We began with a nanobody of 120 residues, set against a bacterial stress-response A/B barrel domain-containing protein. All the structures and binding outcomes here were computed, not measured.

The target sequence: MIRHTVTFKLKHEAGTPQEQAFLAKAQALALIPGVEKFEVLKQISTKNDYDFGLSMEFVSQAEYDAYNQHPEHVSFVENVWMVEVLSFMEIDYLVES

The starting design: DVQLVESGGGLVQAGGSLRLSCAASGFTFSDYNMYWGRQAPGKGREWVSGILPNGGITAYASSVKGRFTISRDNAKNTLYLQMNNLKPEDTALYYCARPKGIGSSRLAYWGQGTQVTVSS

Modelled complex:
């Protein structure tokens, strides 16, 4: 089980319609085949400057690879993520039973 | 016993439109992500579109984006696919699908499908 997480800061000001629109576009990633336990999260730690997080799981590396290559994911990265995200950090985990 | 019954397919000229319906029963429809897929002759199943339980968030394959619109009516336990500007390559058996469980995108149940044929 792979837990894919990313924390990020948007170029949009907090509370704006543009911020809400980004988060709604990110929510659509939950529909890509193989995605489990998808969450859009608010980052609340005072030890970093990120605003939000995405979290999801894949049962295998093959399903994670298929997600990364899925046209909906590629489109989101190219047309939304690269345009609207100021900074981010990706942290992936192997989930042990 | 999960049942998914598609309807609304048919023969249409290129550039035309069709609206597909999927009647769902045997489960709490409003709790599940729902999907449309298709299978062209001699090819594997292709993911077409998906929709979250509340209907507010949708996703589409790049080949249909801007032309197809998925929607749902949770009061009627019905999933829809509005297909506009149809092309010959859209010719396929169209089926609706339900995932294995709530919050899952791993498909497990399919209907028998409805045939869509687009003539050039």
């Amino acid at each position: 089980m792979i837990r894919h997480t990313v924390t990020f800061k948007l170029k949009h000001e907090a509370g704006t319609p543009q911020e809400q629109a980004f988060l709604a576009k990110a929510q659509a990633l939950a529909l890509i085949p193989g995605v489990e336990k998808f969450e859009v999260l608010k980052q609340i730690s005072t030890k970093n400057d990120y605003d939000f997080g995405l979290s999801m799981e894949f049962v295998s590396q093959a399903e994670y690879d298929a997600y990364n290559q899925h046209p909906e994911h590629v489109s989101f990265v190219e047309n939304v993520w690269m345009v609207e995200v100021l900074s981010f950090m990706e942290i992936d985990y192997l989930v042990e039973s | 016993d999960v049942q998914l019954v598609e309807s609304g397919g048919g023969l249409v000229q290129a550039g035309g439109s069709l609206r597909l319906s999927c009647a769902a029963s045997g489960f709490t429809f409003s709790d599940y992500n729902m999907y449309w897929g298709r299978q062209a002759p001699g090819k594997g199943r292709e993911w077409v579109s998906g929709i979250l339980p509340n209907g507010g968030i949708t996703a589409y394959a790049s080949s249909v984006k801007g032309r197809f619109t998925i929607s749902r009516d949770n009061a009627k336990n019905t999933l829809y696919l509005q297909m506009n500007n149809l092309k010959p390559e859209d010719t396929a058996l169209y089926y609706c699908a339900r995932p294995k469980g709530i919050g899952s995108s791993r498909l497990a149940y399919w209907g028998q499908g409805t045939q869509v044929t687009v003539s050039s």

Numbering ran sequentially along each chain, not by an antibody scheme. The binder's N33 and Y35 in CDR1, with L52 and A59 in CDR2, surrounded L31 on a target helix, and binder I57 lay along the same helix. In CDR3, S104 and S105 hydrogen-bonded to the target loop from I32 to E36, while R106 formed a salt bridge with target E63. From the framework, W47 rested on target P33 and H70, and K65 paired with target E72.

## Variant 1: A59E and S105N

Binder A59, which touched target L31 and E72, became glutamate, and S105, hydrogen-bonded to the target backbone at I32, G34 and V35, became asparagine. The predicted effect on binding was severely detrimental. No reliable pose emerged. Repulsion from E72 or crowding of the loop could have been responsible.

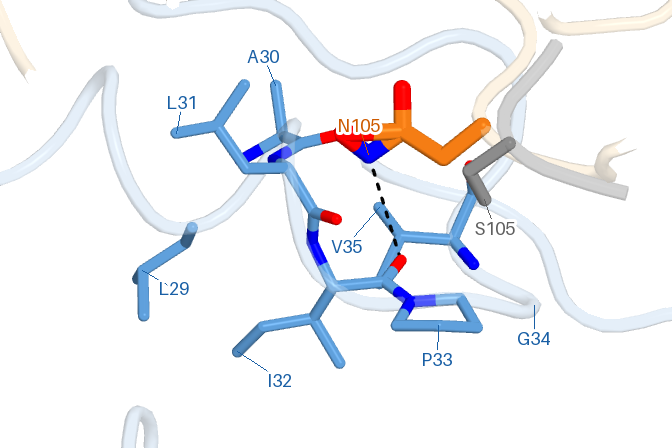
S105N beside target residues L29 to V35, with the old side chain gray, the new one orange and the target's residues blue. These views use one predicted model apiece and draw its polar contacts as dashes; the text goes by what most predictions agree on, which may be fewer bonds.

## Variant 2: I57L and S105M

Binder I57, lying on target A24, Q27 and A28, became leucine, and the loop-binding S105 became methionine. What these mutations did to predicted binding was weaken it greatly. The binder could not be placed with confidence. Methionine lacks serine's hydroxyl and needs more room, a plausible cause, though I57L may have contributed.

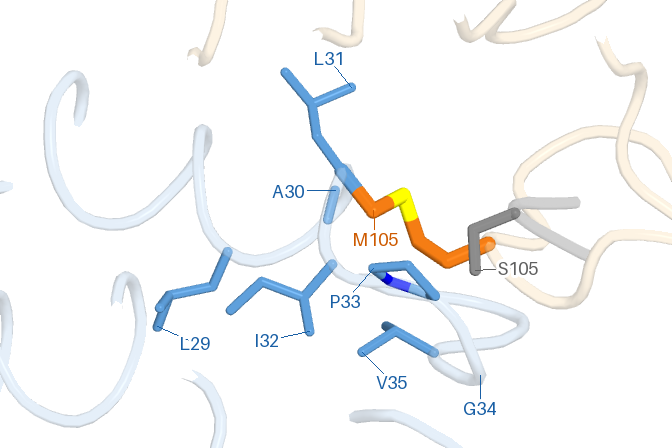
S105M beside target residues L29 to V35.

## Variant 3: L52S and I57D

Here serine replaced binder L52, which touched target Q27 and L31, and aspartate replaced I57 against the same helix. The result was a looser predicted binder than the incumbent, still the starting design. Its pose was uncertain, but polar side chains probably made poor cover for this largely nonpolar surface.

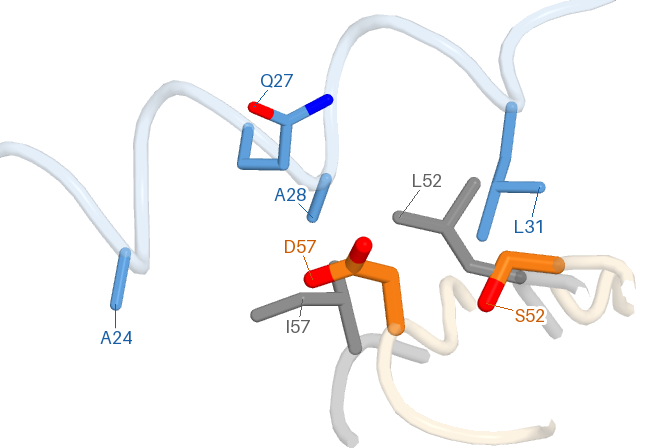
L52S and I57D with target A24, Q27, A28 and L31.

## Variant 4: G50W and A59Y

Binder G50, which only grazed target L31, became tryptophan, and A59, beside target L31 and E72, became tyrosine. The computed effect on binding was strongly detrimental. No convincing complex formed, perhaps because the aromatic rings could not both fit around L31.

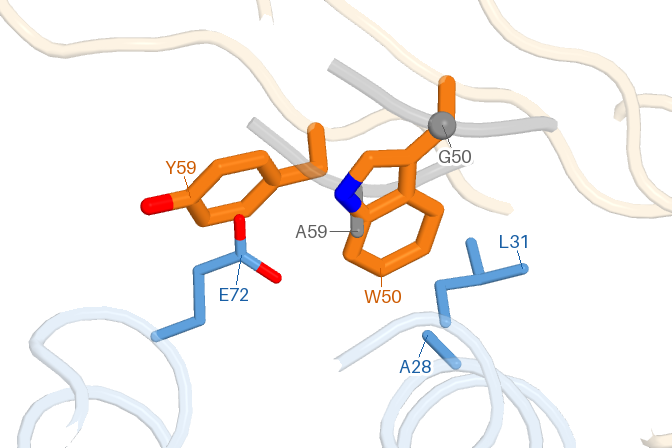
G50W and A59Y with target A28, L31 and E72.

## Variant 5: N33L

Leucine replaced binder N33, which rested against target L31. This mutation sharply weakened predicted binding and left no dependable pose to inspect. The side chains are similar in size, so the position may have needed a polar group or a different shape, despite its hydrophobic neighbor.

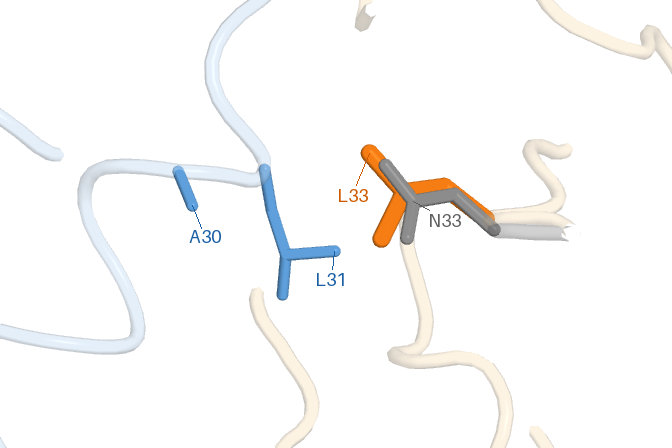
N33L with target A30 and L31.

## Variant 6: A59M

Next, binder A59, touching target L31 and E72, became methionine. The resulting design was predicted to bind more tightly and became the incumbent. M59 kept those contacts and reached target I32. Elsewhere, binder G103 gained a backbone hydrogen bond with target K37, and binder R106 met target G34. A flexible, nonpolar chain presumably filled space that alanine had left open.

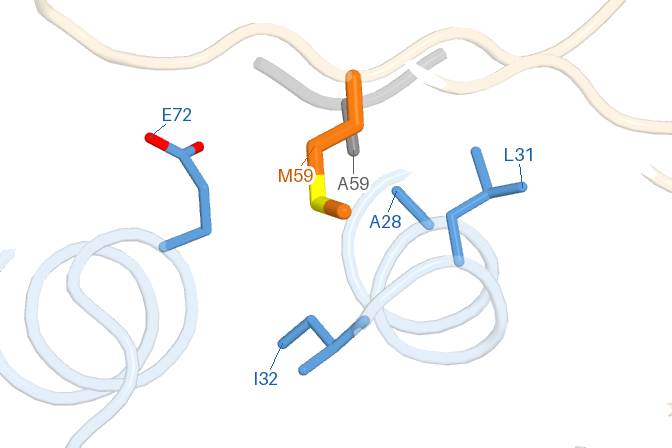
A59M with target A28, L31, I32 and E72.

## Variant 7: T58I and R106H

With M59 carried forward, binder T58, which brushed target A28 and L31, became isoleucine. Histidine replaced binder R106, which touched target G34, E36 and V59 and paired with E63. The effect on modelled binding was highly detrimental, and no trustworthy pose remained. Histidine, shorter and mostly uncharged, probably could not keep the salt bridge, although neither mutation was tested alone.

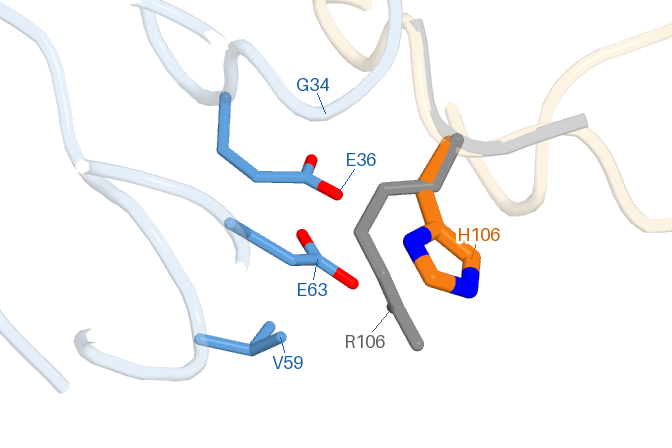
R106H with target G34, E36, V59 and E63.

## Variant 8: I57N

Asparagine replaced binder I57 over target A24, Q27 and A28. What this did to predicted binding was weaken it. N57 hydrogen-bonded to the A24 backbone and still touched A28, but lost Q27. CDR3 contacts shifted too, losing target G34 while gaining a salt bridge to target E36. The new polar contacts apparently did not repay the lost packing.

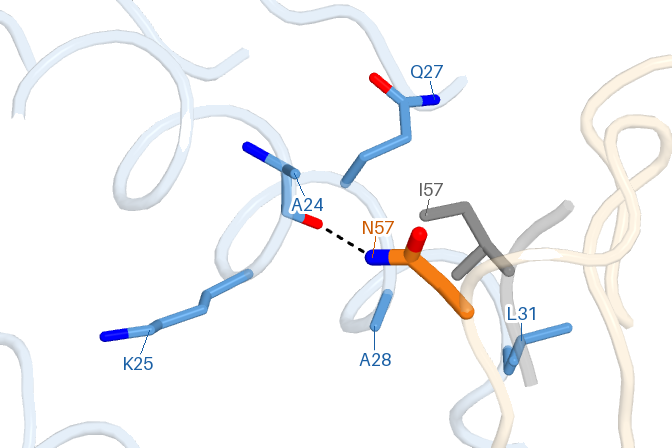
I57N with target A24, K25, Q27, A28 and L31.

## Variant 9: I57V and M59A

Binder I57, on the target helix, became valine, and M59, against target L31, I32 and E72, returned to alanine. This gave a looser predicted binder than the incumbent. V57 no longer reached target A24, and the contacts that had arrived with methionine disappeared, although binder Y60 gained a backbone hydrogen bond to target E72. Reduced packing was the likely cost, but the reversion alone might have explained it.

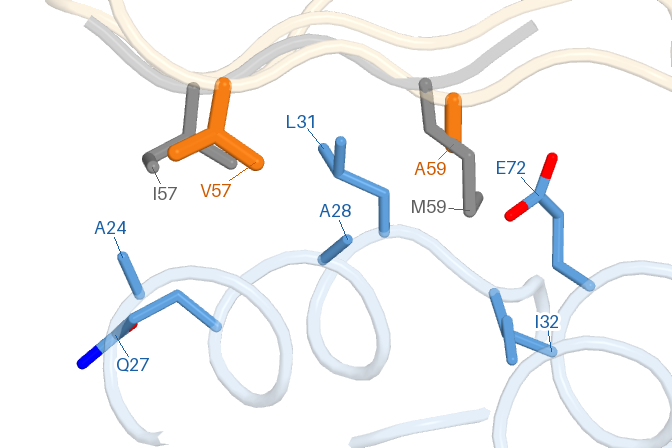
I57V and M59A with target A24, Q27, A28, L31, I32 and E72.

## Variant 10: S105G

Glycine replaced binder S105, which in the incumbent touched target P33 and V35 and hydrogen-bonded to the backbone of A30, G34 and V35. The predicted effect on binding was detrimental. G105 kept only the backbone bond with V35. Binder Y35 also lost its hydrogen bond to target L31, though binder R106 gained a salt bridge with target E36. Small size was evidently not enough, and serine's hydroxyl probably mattered.

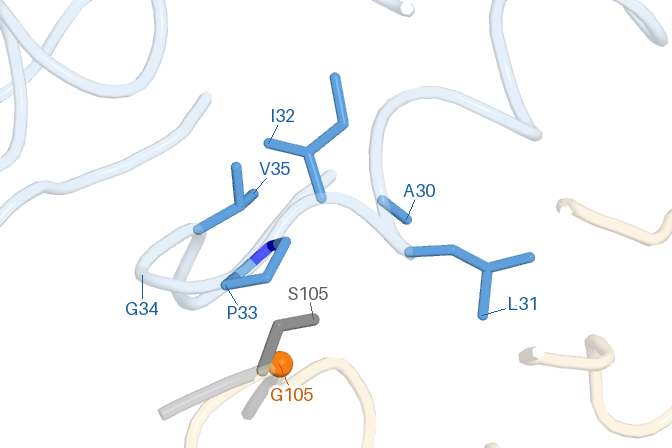
S105G beside target residues A30 to V35.

## Variant 11: I51M

Binder I51, in only glancing contact with target L31, became methionine. The mutation left predicted binding about as it was, and we kept the incumbent. M51 scarcely met L31 either, suggesting that this side chain contributed little to the interface.

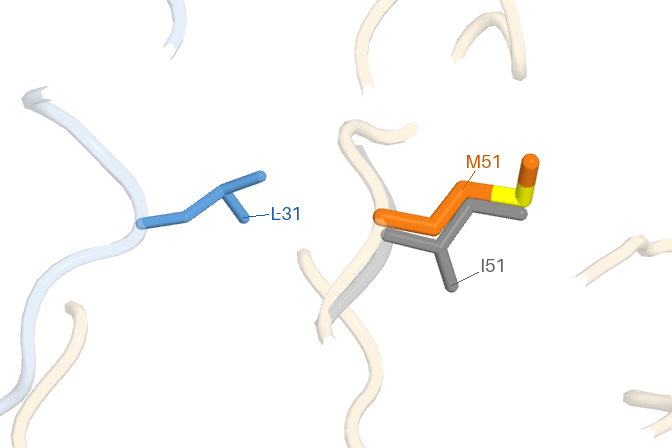
I51M with target L31.

## Variant 12: G103N

Asparagine replaced binder G103, whose backbone hydrogen-bonded to that of target K37. The result was a tighter predicted binder and our new incumbent. N103 preserved that bond, leaned against K37 and hydrogen-bonded to the backbone of target F38, while binder M59 picked up target A28. The added side chain seemed to extend CDR3's hold along the loop.

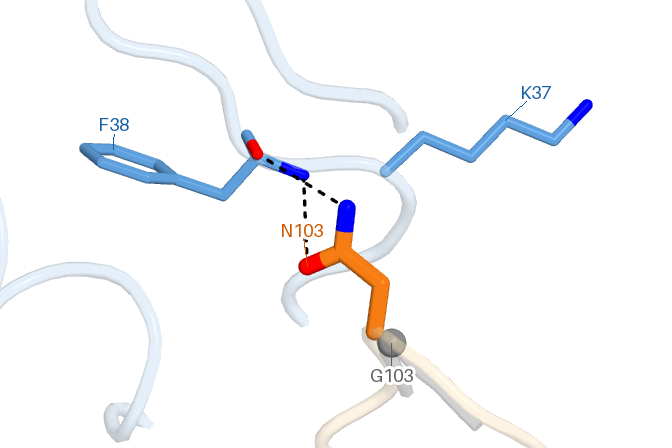
G103N with target K37 and F38.

## Variant 13: N33Q and M59A

With N103 retained, binder N33, against target L31, became glutamine, and M59, touching target A28, L31, I32 and E72, reverted to alanine. The computed effect on binding was favorable, and both mutations were carried forward.

Q33 kept L31 and hydrogen-bonded to the backbone of target A30, while A59 gave up A28 and I32. The binder's backbone gained hydrogen bonds from Y60 to target E72 and from S105 and R106 to target E36, as some contacts with target P33 and G34 fell away. Glutamine's longer reach may have offset the loss of methionine, which had helped earlier, but no variant isolated N33Q.

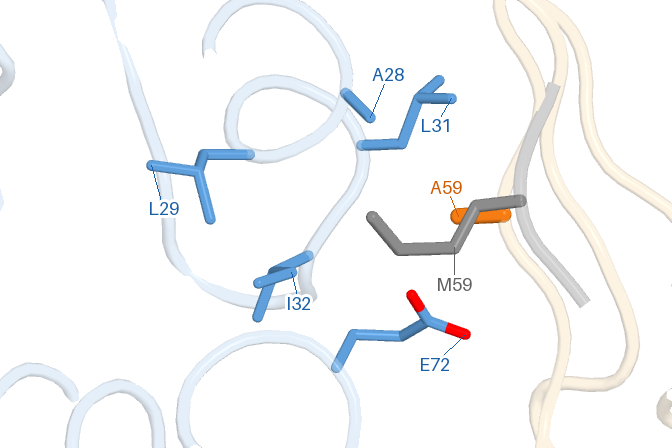
M59A with target A28, L29, L31, I32 and E72.

## Variant 14: S105Q

Glutamine replaced binder S105, now hydrogen-bonded to target I32, G34, V35 and E36. What this did to expected binding was weaken it drastically. The binder found no well-defined position. Glutamine can form hydrogen bonds, so its size was the likelier problem, consistent with the variants carrying asparagine or methionine here.

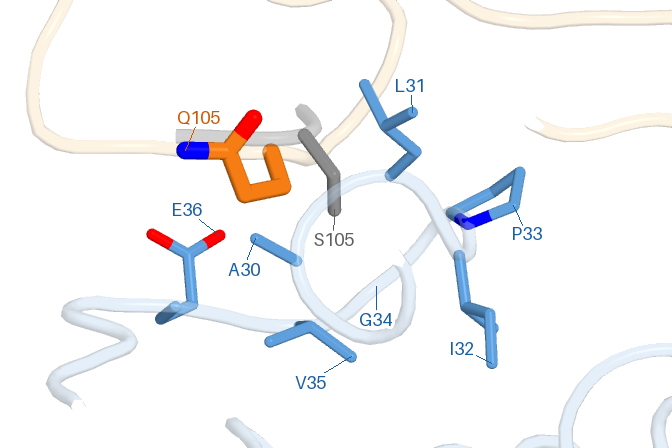
S105Q beside target residues A30 to E36.

## Variant 15: Q33A and L52I

Binder Q33, bonded to target A30 and touching L31, became alanine, and binder L52, against target Q27 and L31, became isoleucine. This design was predicted to bind far more loosely than the incumbent. A33 lost the hydrogen bond and hardly reached L31, while I52 lost Q27. Hydrogen bonds from binder Y35 to target L31 and binder S105 to target E36 also vanished. Together, the mutations probably loosened the enclosure around L31.

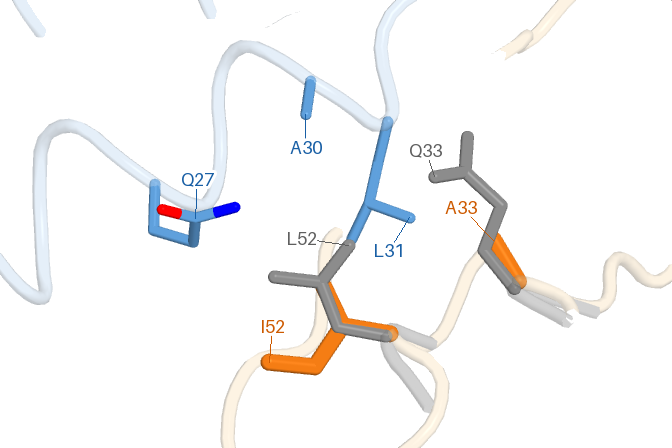
Q33A and L52I with target Q27, A30 and L31.

## Variant 16: G50T and N103A

Binder G50, just skimming target L31, became threonine, and N103, engaged with target K37 and F38, became alanine. The predicted effect on binding was severely detrimental, and the pose was unresolved. Crowding near L31, loss of the amide's bond to F38, or both could have accounted for it.

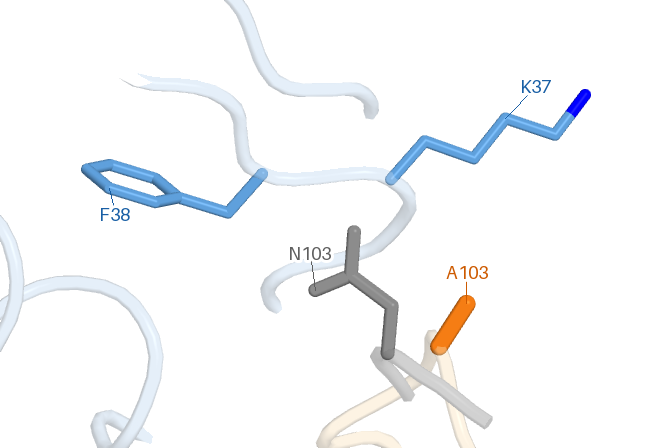
N103A with target K37 and F38.

## The final design

The best design overall was variant 13: DVQLVESGGGLVQAGGSLRLSCAASGFTFSDYQMYWGRQAPGKGREWVSGILPNGGITAYASSVKGRFTISRDNAKNTLYLQMNNLKPEDTALYYCARPKGINSSRLAYWGQGTQVTVSS

It differed from the start only by N33Q and G103N, since A59M had been adopted and then reversed. Its interface was modelled with confidence, and its predicted binding was far better than the starting design's.

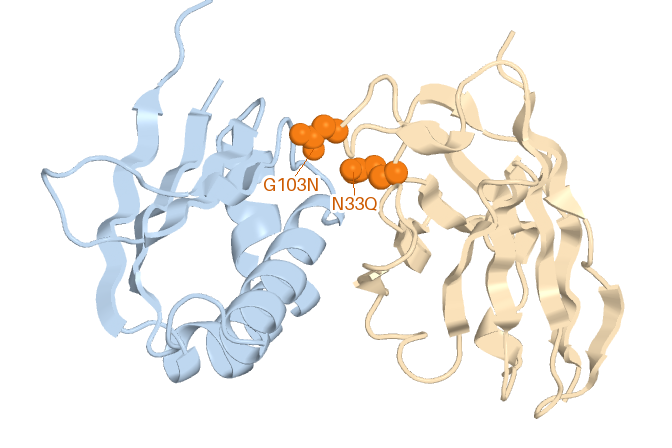
The final complex, with the target pale blue, the binder pale orange and the side chains changed by N33Q and G103N as orange spheres.

So what did this target want? Along its helix, the predictions favored close packing by binder Y35, L52 and I57, with a glutamine at 33 that could both touch target L31 and reach the A30 backbone. Binder position 59 accepted nonpolar alanine or methionine, depending on context. Along the target loop, they favored hydrogen bonds to exposed backbone, from a compact serine at binder 105 and an asparagine at 103. The best design also kept binder W47 against target P33 and H70, and the positive charges of K65 and R106 opposite target E72 and E63.

On the binder, the predictions argued against enlarging or removing the side chain at 105, and against leucine at 33 or a polar residue at 57. Larger residues at 50, glutamate or tyrosine at 59, and replacement of L52 or R106 also looked risky, though that evidence came only from paired mutations.